Client: The site I'm looking at has a phenylalanine on a strand, an aromatic ring for a binder to pack against. The target is a Cyanovirin-N domain-containing protein from Aspergillus, possibly just one domain of it.

Target sequence: MKLHFALSLFTLAPIVWAADYLSTCSDCRLASSDPPNLSCACQTLDGSDRTTTINLNTCIINAGGILRQQRRGNFAGSCDSISYSANGDLKALCRNGVKDDSDNWITINLNDVLSNFDGNLGC

My starting 64-residue minibinder: NNYFYSLSPKKQTQRLAALTFKMILKEERKEAKARGEKPLDEQVPDIPDEESDDYKAIAAALAA

Here is the predicted structure of the unmutated complex.
């Protein structure tokens, strides 16, 4: 894969979708914490529901004590005590890189991170 | 004719987004294999065969 091919694709389809998985997914829960797997029942484009599970490490990075969307960010490698709330909040205790194993509690709302891609959670 | 082109513009965009995501996952797994790494555990959507009508339609749309 060439990086400039990916940039061309993005310029032809600027904003394809908001994340907003909560609008089409339900019964979401953290099926495990290590790895941090989120499982939901999500609508397909053909109208059926599908159980889908995603390892949140594929979607989130801990950037110096700030959680944000980044593919393959592997946030759980530097975070502990991961929990999920039905409103989409993901909470974790994460290293911040400031000083000698410093950490802080962080919350990120997954409705800004996850999409439902035809019955599959993704980012 | 192709089912894709019978969809509304909104649904066409949603199907393009879903295929694009599947192709990103395919590339990430290929790169991980080339580095000798196992992919991260995630539910991987069915990746269309490159000979399928959907793959060809989306590939043509992305090339335009």

Consultant: That is the target's F117. All the structures and binding effects we discuss are computer predictions, not laboratory measurements. The starting design has no reliable docking position. It is our first baseline, and each round makes substitutions in the best binder so far.

Client: Is it true that A17V+L25A+E42L would leave binding unaffected?

Consultant: No, predicted binding drops. Two substitutions lie in the binder's second helix, and E42L removes a charge from the following loop. Neither version docks convincingly, so contacts cannot explain the difference.

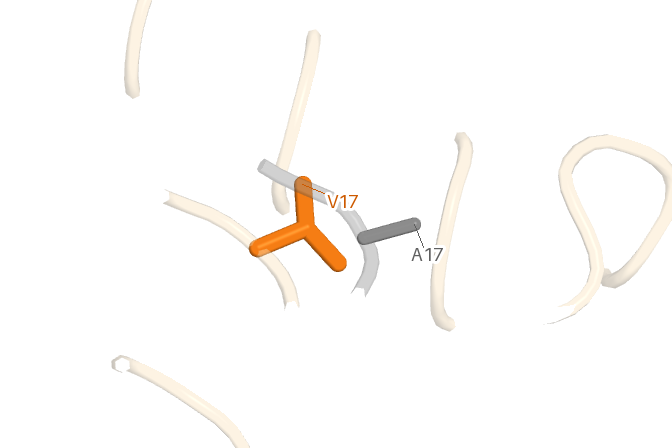
A17V, with no target residue near enough to draw; close-ups show old side chains in gray, new ones in orange and target residues in blue. The close-ups each come from a single predicted structure, whose polar contacts are dashed; the discussion ignores those that don't recur across predictions.

Client: Would R15I+A17F+E31V be considered affinity-maturing?

Consultant: No, it erodes predicted affinity. All three make the second helix more hydrophobic, but that helps only if the side chains find a complementary surface, and no dependable binding mode appears.

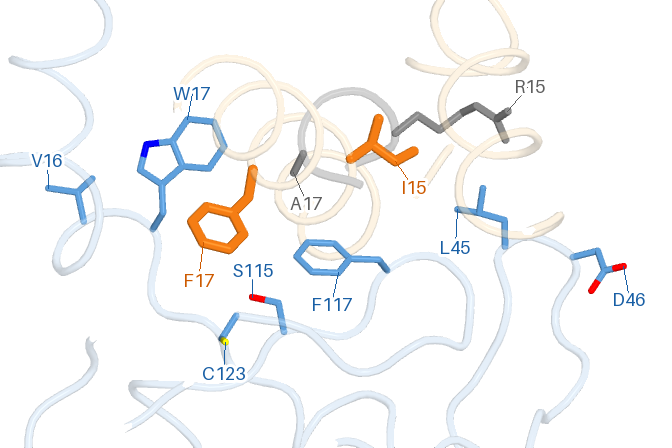
A17F and R15I with target residues including W17, L45, D46 and F117.

Client: Is L25R+E27V an upgrade?

Consultant: No, a predicted downgrade. The second helix gains a positive charge and loses a negative one. Its placement on the target remains uncertain, so I can't point to a cause.

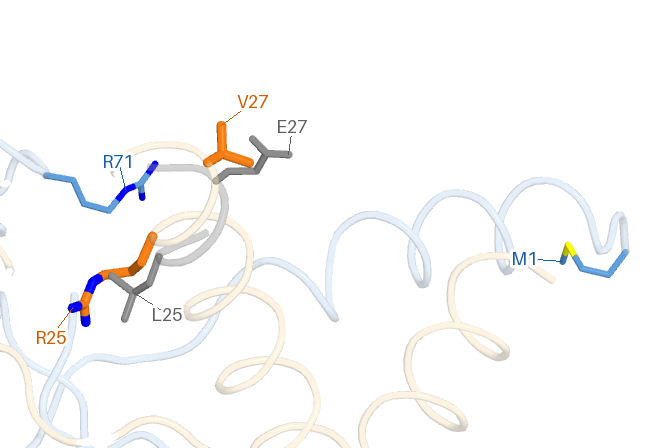
E27V and L25R with the target's M1 and R71.

Client: Should I expect Q14W+A17F to boost binding?

Consultant: No, expect a decline. Two large aromatics on the same face of the second helix still produce no settled complex. The starting design remains the baseline.

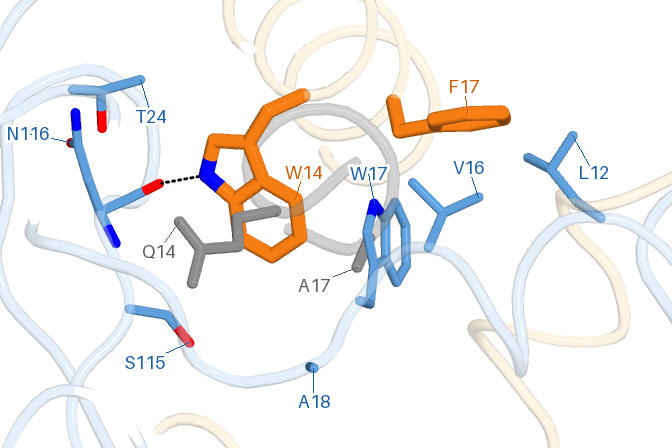
Q14W and A17F with target residues including V16, W17 and N116.

Client: Would I24M+A59T leave binding unchanged?

Consultant: No, predicted binding rises, and a credible docked arrangement appears. M24, in the second helix, grazes the target's R71, while T59, in the third, has no lasting target contact. Flexible, unbranched methionine may fit beside the arginine more easily than isoleucine, though I can't separate the two substitutions. Both enter the baseline.

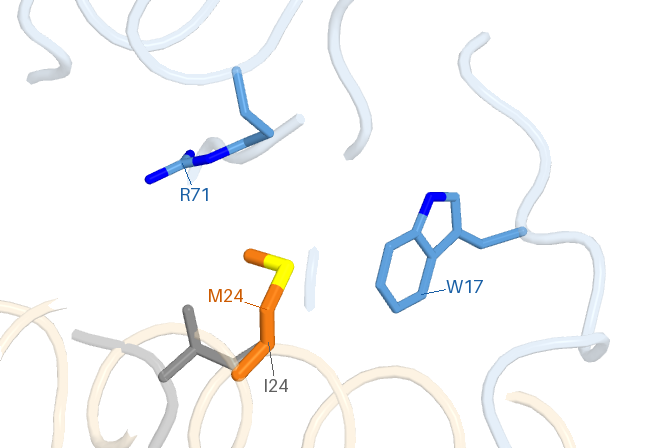
I24M with the target's W17 and R71.

Client: Does A18Q+E28A+E42A mature affinity?

Consultant: No, predicted affinity erodes badly, and the docking becomes unreliable. In the baseline, the binder's A18 packs against target F117. Its E28 and E42 both form salt bridges with target R71, and also rest against target R72 and T58, respectively. Removing both acids while putting a larger, polar residue against the ring could disrupt two parts of the interface at once.

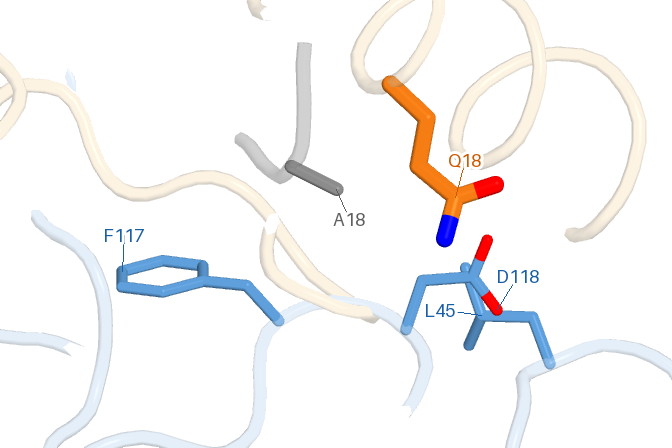
A18Q with the target's L45, F117 and D118.

Client: Would R15Q+E28R+D46E be an upgrade?

Consultant: No, a major predicted downgrade, with no trustworthy complex. The binder's R15 lies against target L45 and pairs with target D46, a salt bridge glutamine cannot make. E28R puts a positive charge where an acid pairs with target R71, so repulsion is plausible. The binder's own D46, in the loop, has no stable contact to lose.

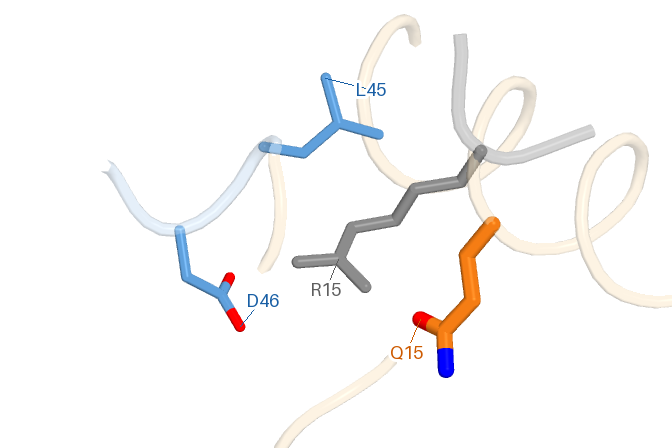
R15Q with the target's L45 and D46.

Client: Should I expect a boost from T13I+R15Y+Q43D?

Consultant: Yes, a boost is predicted. In the second helix, I13 packs against target W17 where threonine had no steady partner, and Y15 keeps the contact with target L45 despite giving up the salt bridge. Both offer nonpolar surface to nonpolar neighbors, which may explain the gain. In the loop, D43 now brushes target T53 and N120. The binder shifts, bringing its K11 against target L45 and taking its L40 off target N57. All three substitutions carry forward.

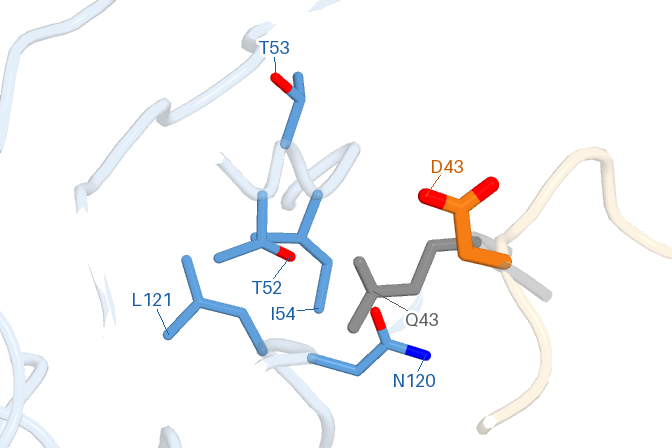
Q43D with target residues including T53, N120 and L121.

Client: Is binding unaffected by L25P+V44F+A57V?

Consultant: No, predicted binding falls sharply, and the model can no longer place the binder with confidence. Its L25 only skims target R71, but proline there could distort the second helix. The loop's V44 makes a backbone hydrogen bond to target N120, which a bulky ring might displace. Binder A57, in the third helix, has no regular target contact.

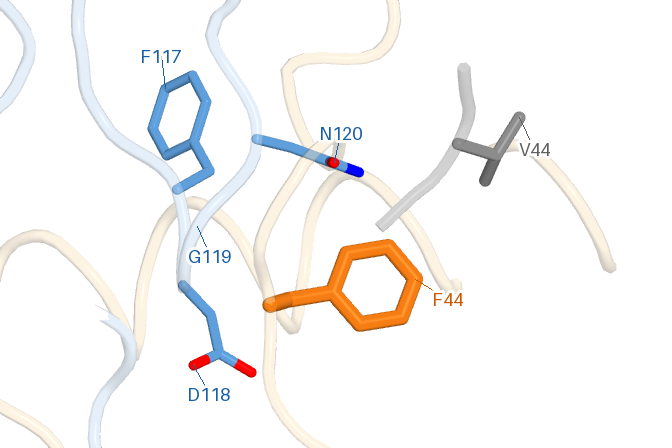
V44F with the target's F117, D118, G119 and N120.

Client: Would Q14I+L40W count as affinity maturation?

Consultant: No, predicted affinity erodes severely, leaving no well-defined complex. The binder's Q14 packs against target L45, and its L40 against target T58 and R72. Branched isoleucine may fit the helix position poorly, or tryptophan may be too large for the loop position.

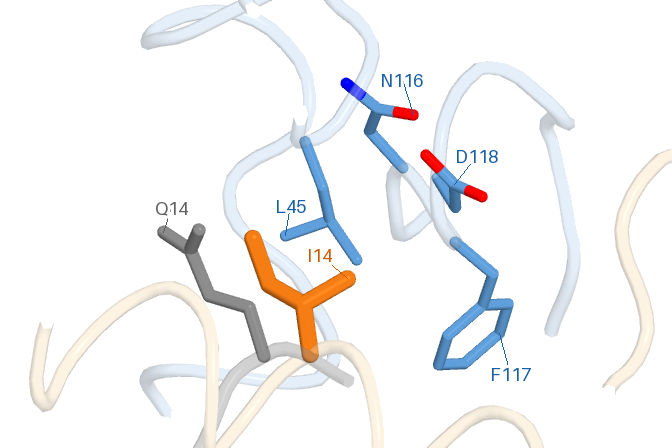
Q14I with the target's L45, N116, F117 and D118.

Client: Is K11V+A57E an upgrade?

Consultant: No, a predicted downgrade. The binder's K11 packs against target L45 and hydrogen-bonds to its backbone. Valine is short, has no side-chain donor and hardly reaches that residue. As the binder moves, its Q14 also leaves L45, although its E28 gains packing against target R71. Binder position 57 stays out of the interface, so the lost lysine is the likelier cause.

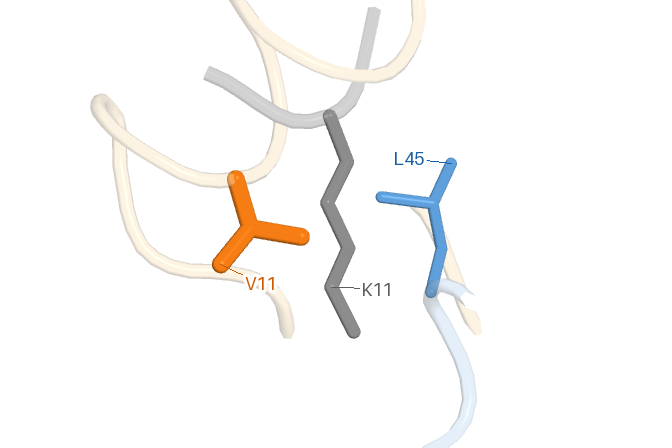
K11V with the target's L45.

Client: Should I expect L40A+S52M to boost binding?

Consultant: Yes, expect a large boost. A40 only grazes target T58 and R72, where leucine packed, and M52 in the third helix makes no steady target contact, just like the serine. The binder resettles, with its V44 now packing against target N120. It gives up I13's packing with target W17, F21's with target C123 and E37's salt bridge with target R72. A smaller residue may let the loop seat better, but the contacts don't fully explain so large a gain. This becomes the baseline.

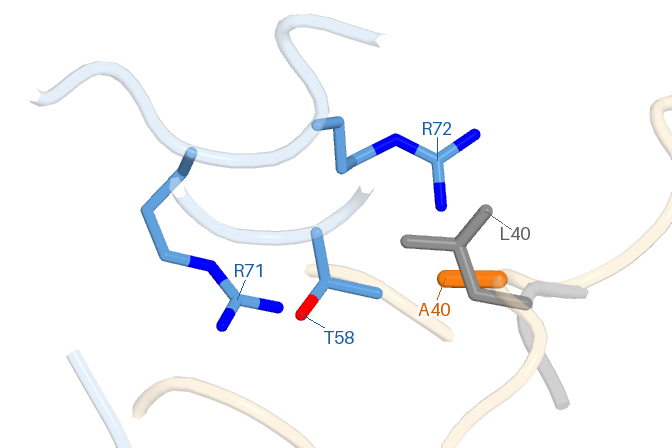
L40A with the target's T58, R71 and R72.

Client: Would I13A+K22I+L25F leave binding as it is?

Consultant: No, predicted binding drops steeply, and the docking is again uncertain. The binder's I13, K22 and L25 make only glancing contacts, with target V16, N120 and R71 respectively. Those hardly account for the loss, though the substitutions might alter how the second helix packs within the binder.

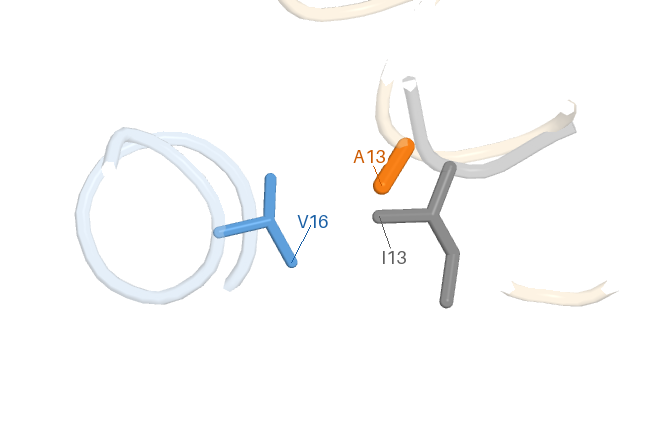
I13A with the target's V16.

Client: Is L25V+D41E+A63M affinity-maturing?

Consultant: No, it greatly erodes predicted affinity. The binder's D41 hydrogen-bonds to target N55, whereas glutamate merely brushes N55 and T58. The charge is the same, so the extra length may spoil the geometry. The binder shifts, and its V44 stops packing against target N120. V25 skims target R71 as leucine did, and position 63 in the third helix remains without a partner.

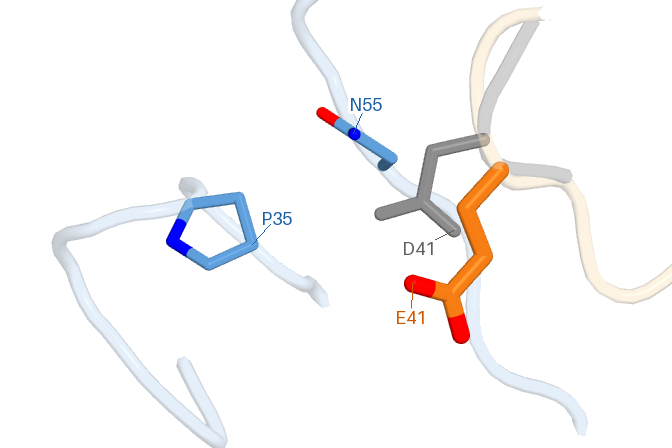
D41E with the target's P35 and N55.

Client: Does V44A+D54E make an upgrade?

Consultant: No, a large predicted downgrade. Alanine loses valine's packing against target N120, and binder position 54 has no steady contact either way. In the shifted complex, the binder's F21 gains target C123, but its E42 loses both target T58 and the salt bridge with R71. Valine may help hold the whole loop in place.

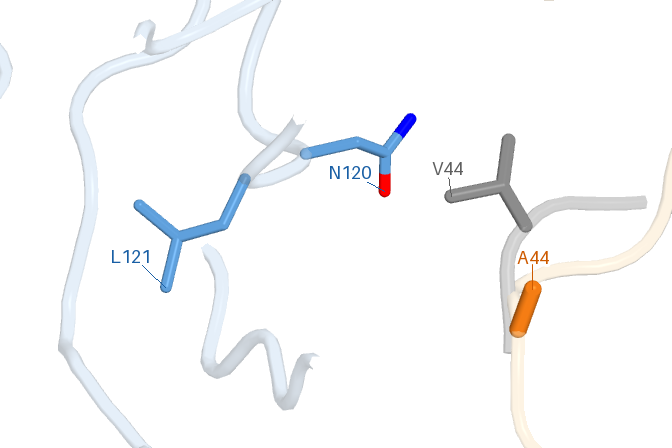
V44A with the target's N120 and L121.

Client: Can I expect a boost from F21Y+D41L+A63Y?

Consultant: No, expect a steep decline. Y21 keeps phenylalanine's contacts with target F117 and G122 and adds W17 and C123, and the binder's T20 also reaches W17. However, L41 cannot make the hydrogen bond to target N55 and only grazes it and T58, while the shift costs V44 its packing against target N120. Y63 finds no steady partner. The loop's losses may outweigh the helix's gains, so I can't judge Y21 alone.

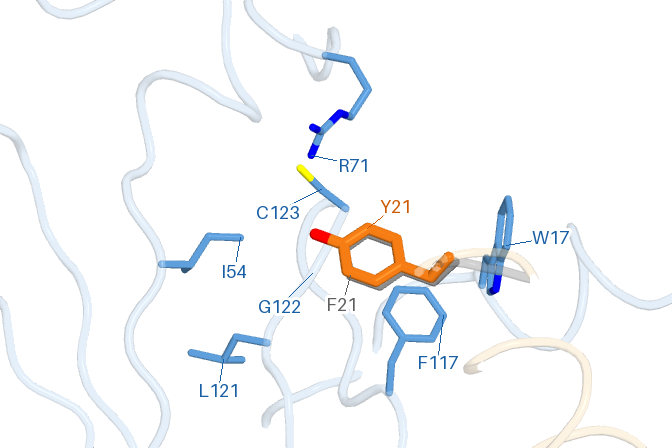
F21Y with target residues including W17, F117, G122 and C123.

Client: Is it true that K11R+E42Q would leave binding unaffected?

Consultant: No, predicted binding drops a long way, conservative as both look. R11 loses lysine's hydrogen bond to the backbone of target L45 and hardly touches that residue. Neutral Q42 cannot form the salt bridge with target R71, and only brushes it along with I54, T58 and L121. The binder moves, and its V44 again loses its packing against target N120. Both side-chain shape and charge appear to matter.

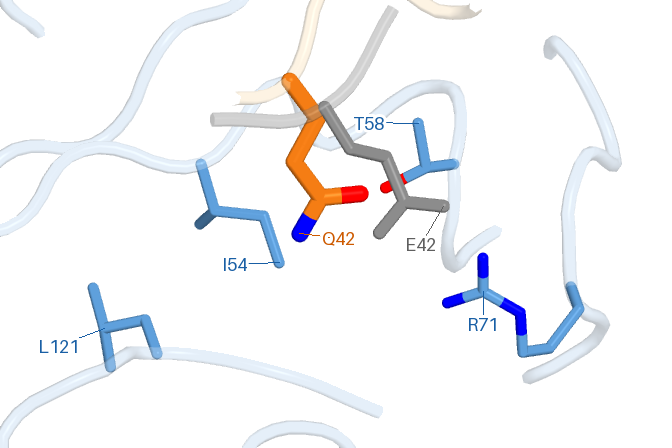
E42Q with the target's I54, T58, R71 and L121.

Client: Which design comes out best overall?

Consultant: The baseline carrying T13I+R15Y+I24M+L40A+Q43D+S52M+A59T. Its predicted binding is far better than the start's, and its interface is modelled with confidence.

Its sequence: NNYFYSLSPKKQIQYLAALTFKMMLKEERKEAKARGEKPADEDVPDIPDEEMDDYKAITAALAA

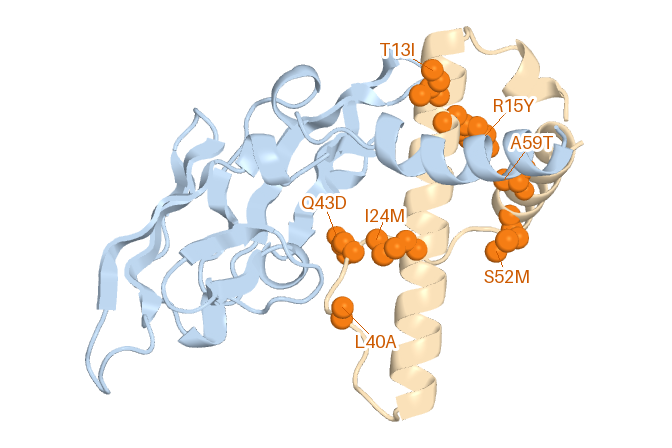
The whole final complex, with the target in pale blue, the binder in pale orange and side chains that differ from the start as orange spheres.

Client: So what does this target want from a binder?

Consultant: The predictions favor a helix and loop working together, though every round combines substitutions, so individual preferences are inferences. Along the helix, they favor K11 to hydrogen-bond to the backbone of target L45, with Q14 and Y15 packed against that leucine. Target F117 takes small side chains at binder positions 17 and 18 and an aromatic ring at 21, which also covers target G122. Target R71 is met by M24's flexible chain and two acids, E28 and E42, the latter also resting on target T58.

In the loop, they favor a small residue at 40, a short aspartate at 41 for target N55, and valine at 44 against target N120. They argue against removing or reversing the charges facing R71, adding bulk at 17, 18 or 40, disturbing L25, and assuming that similar side chains are interchangeable at 11, 41 or 42.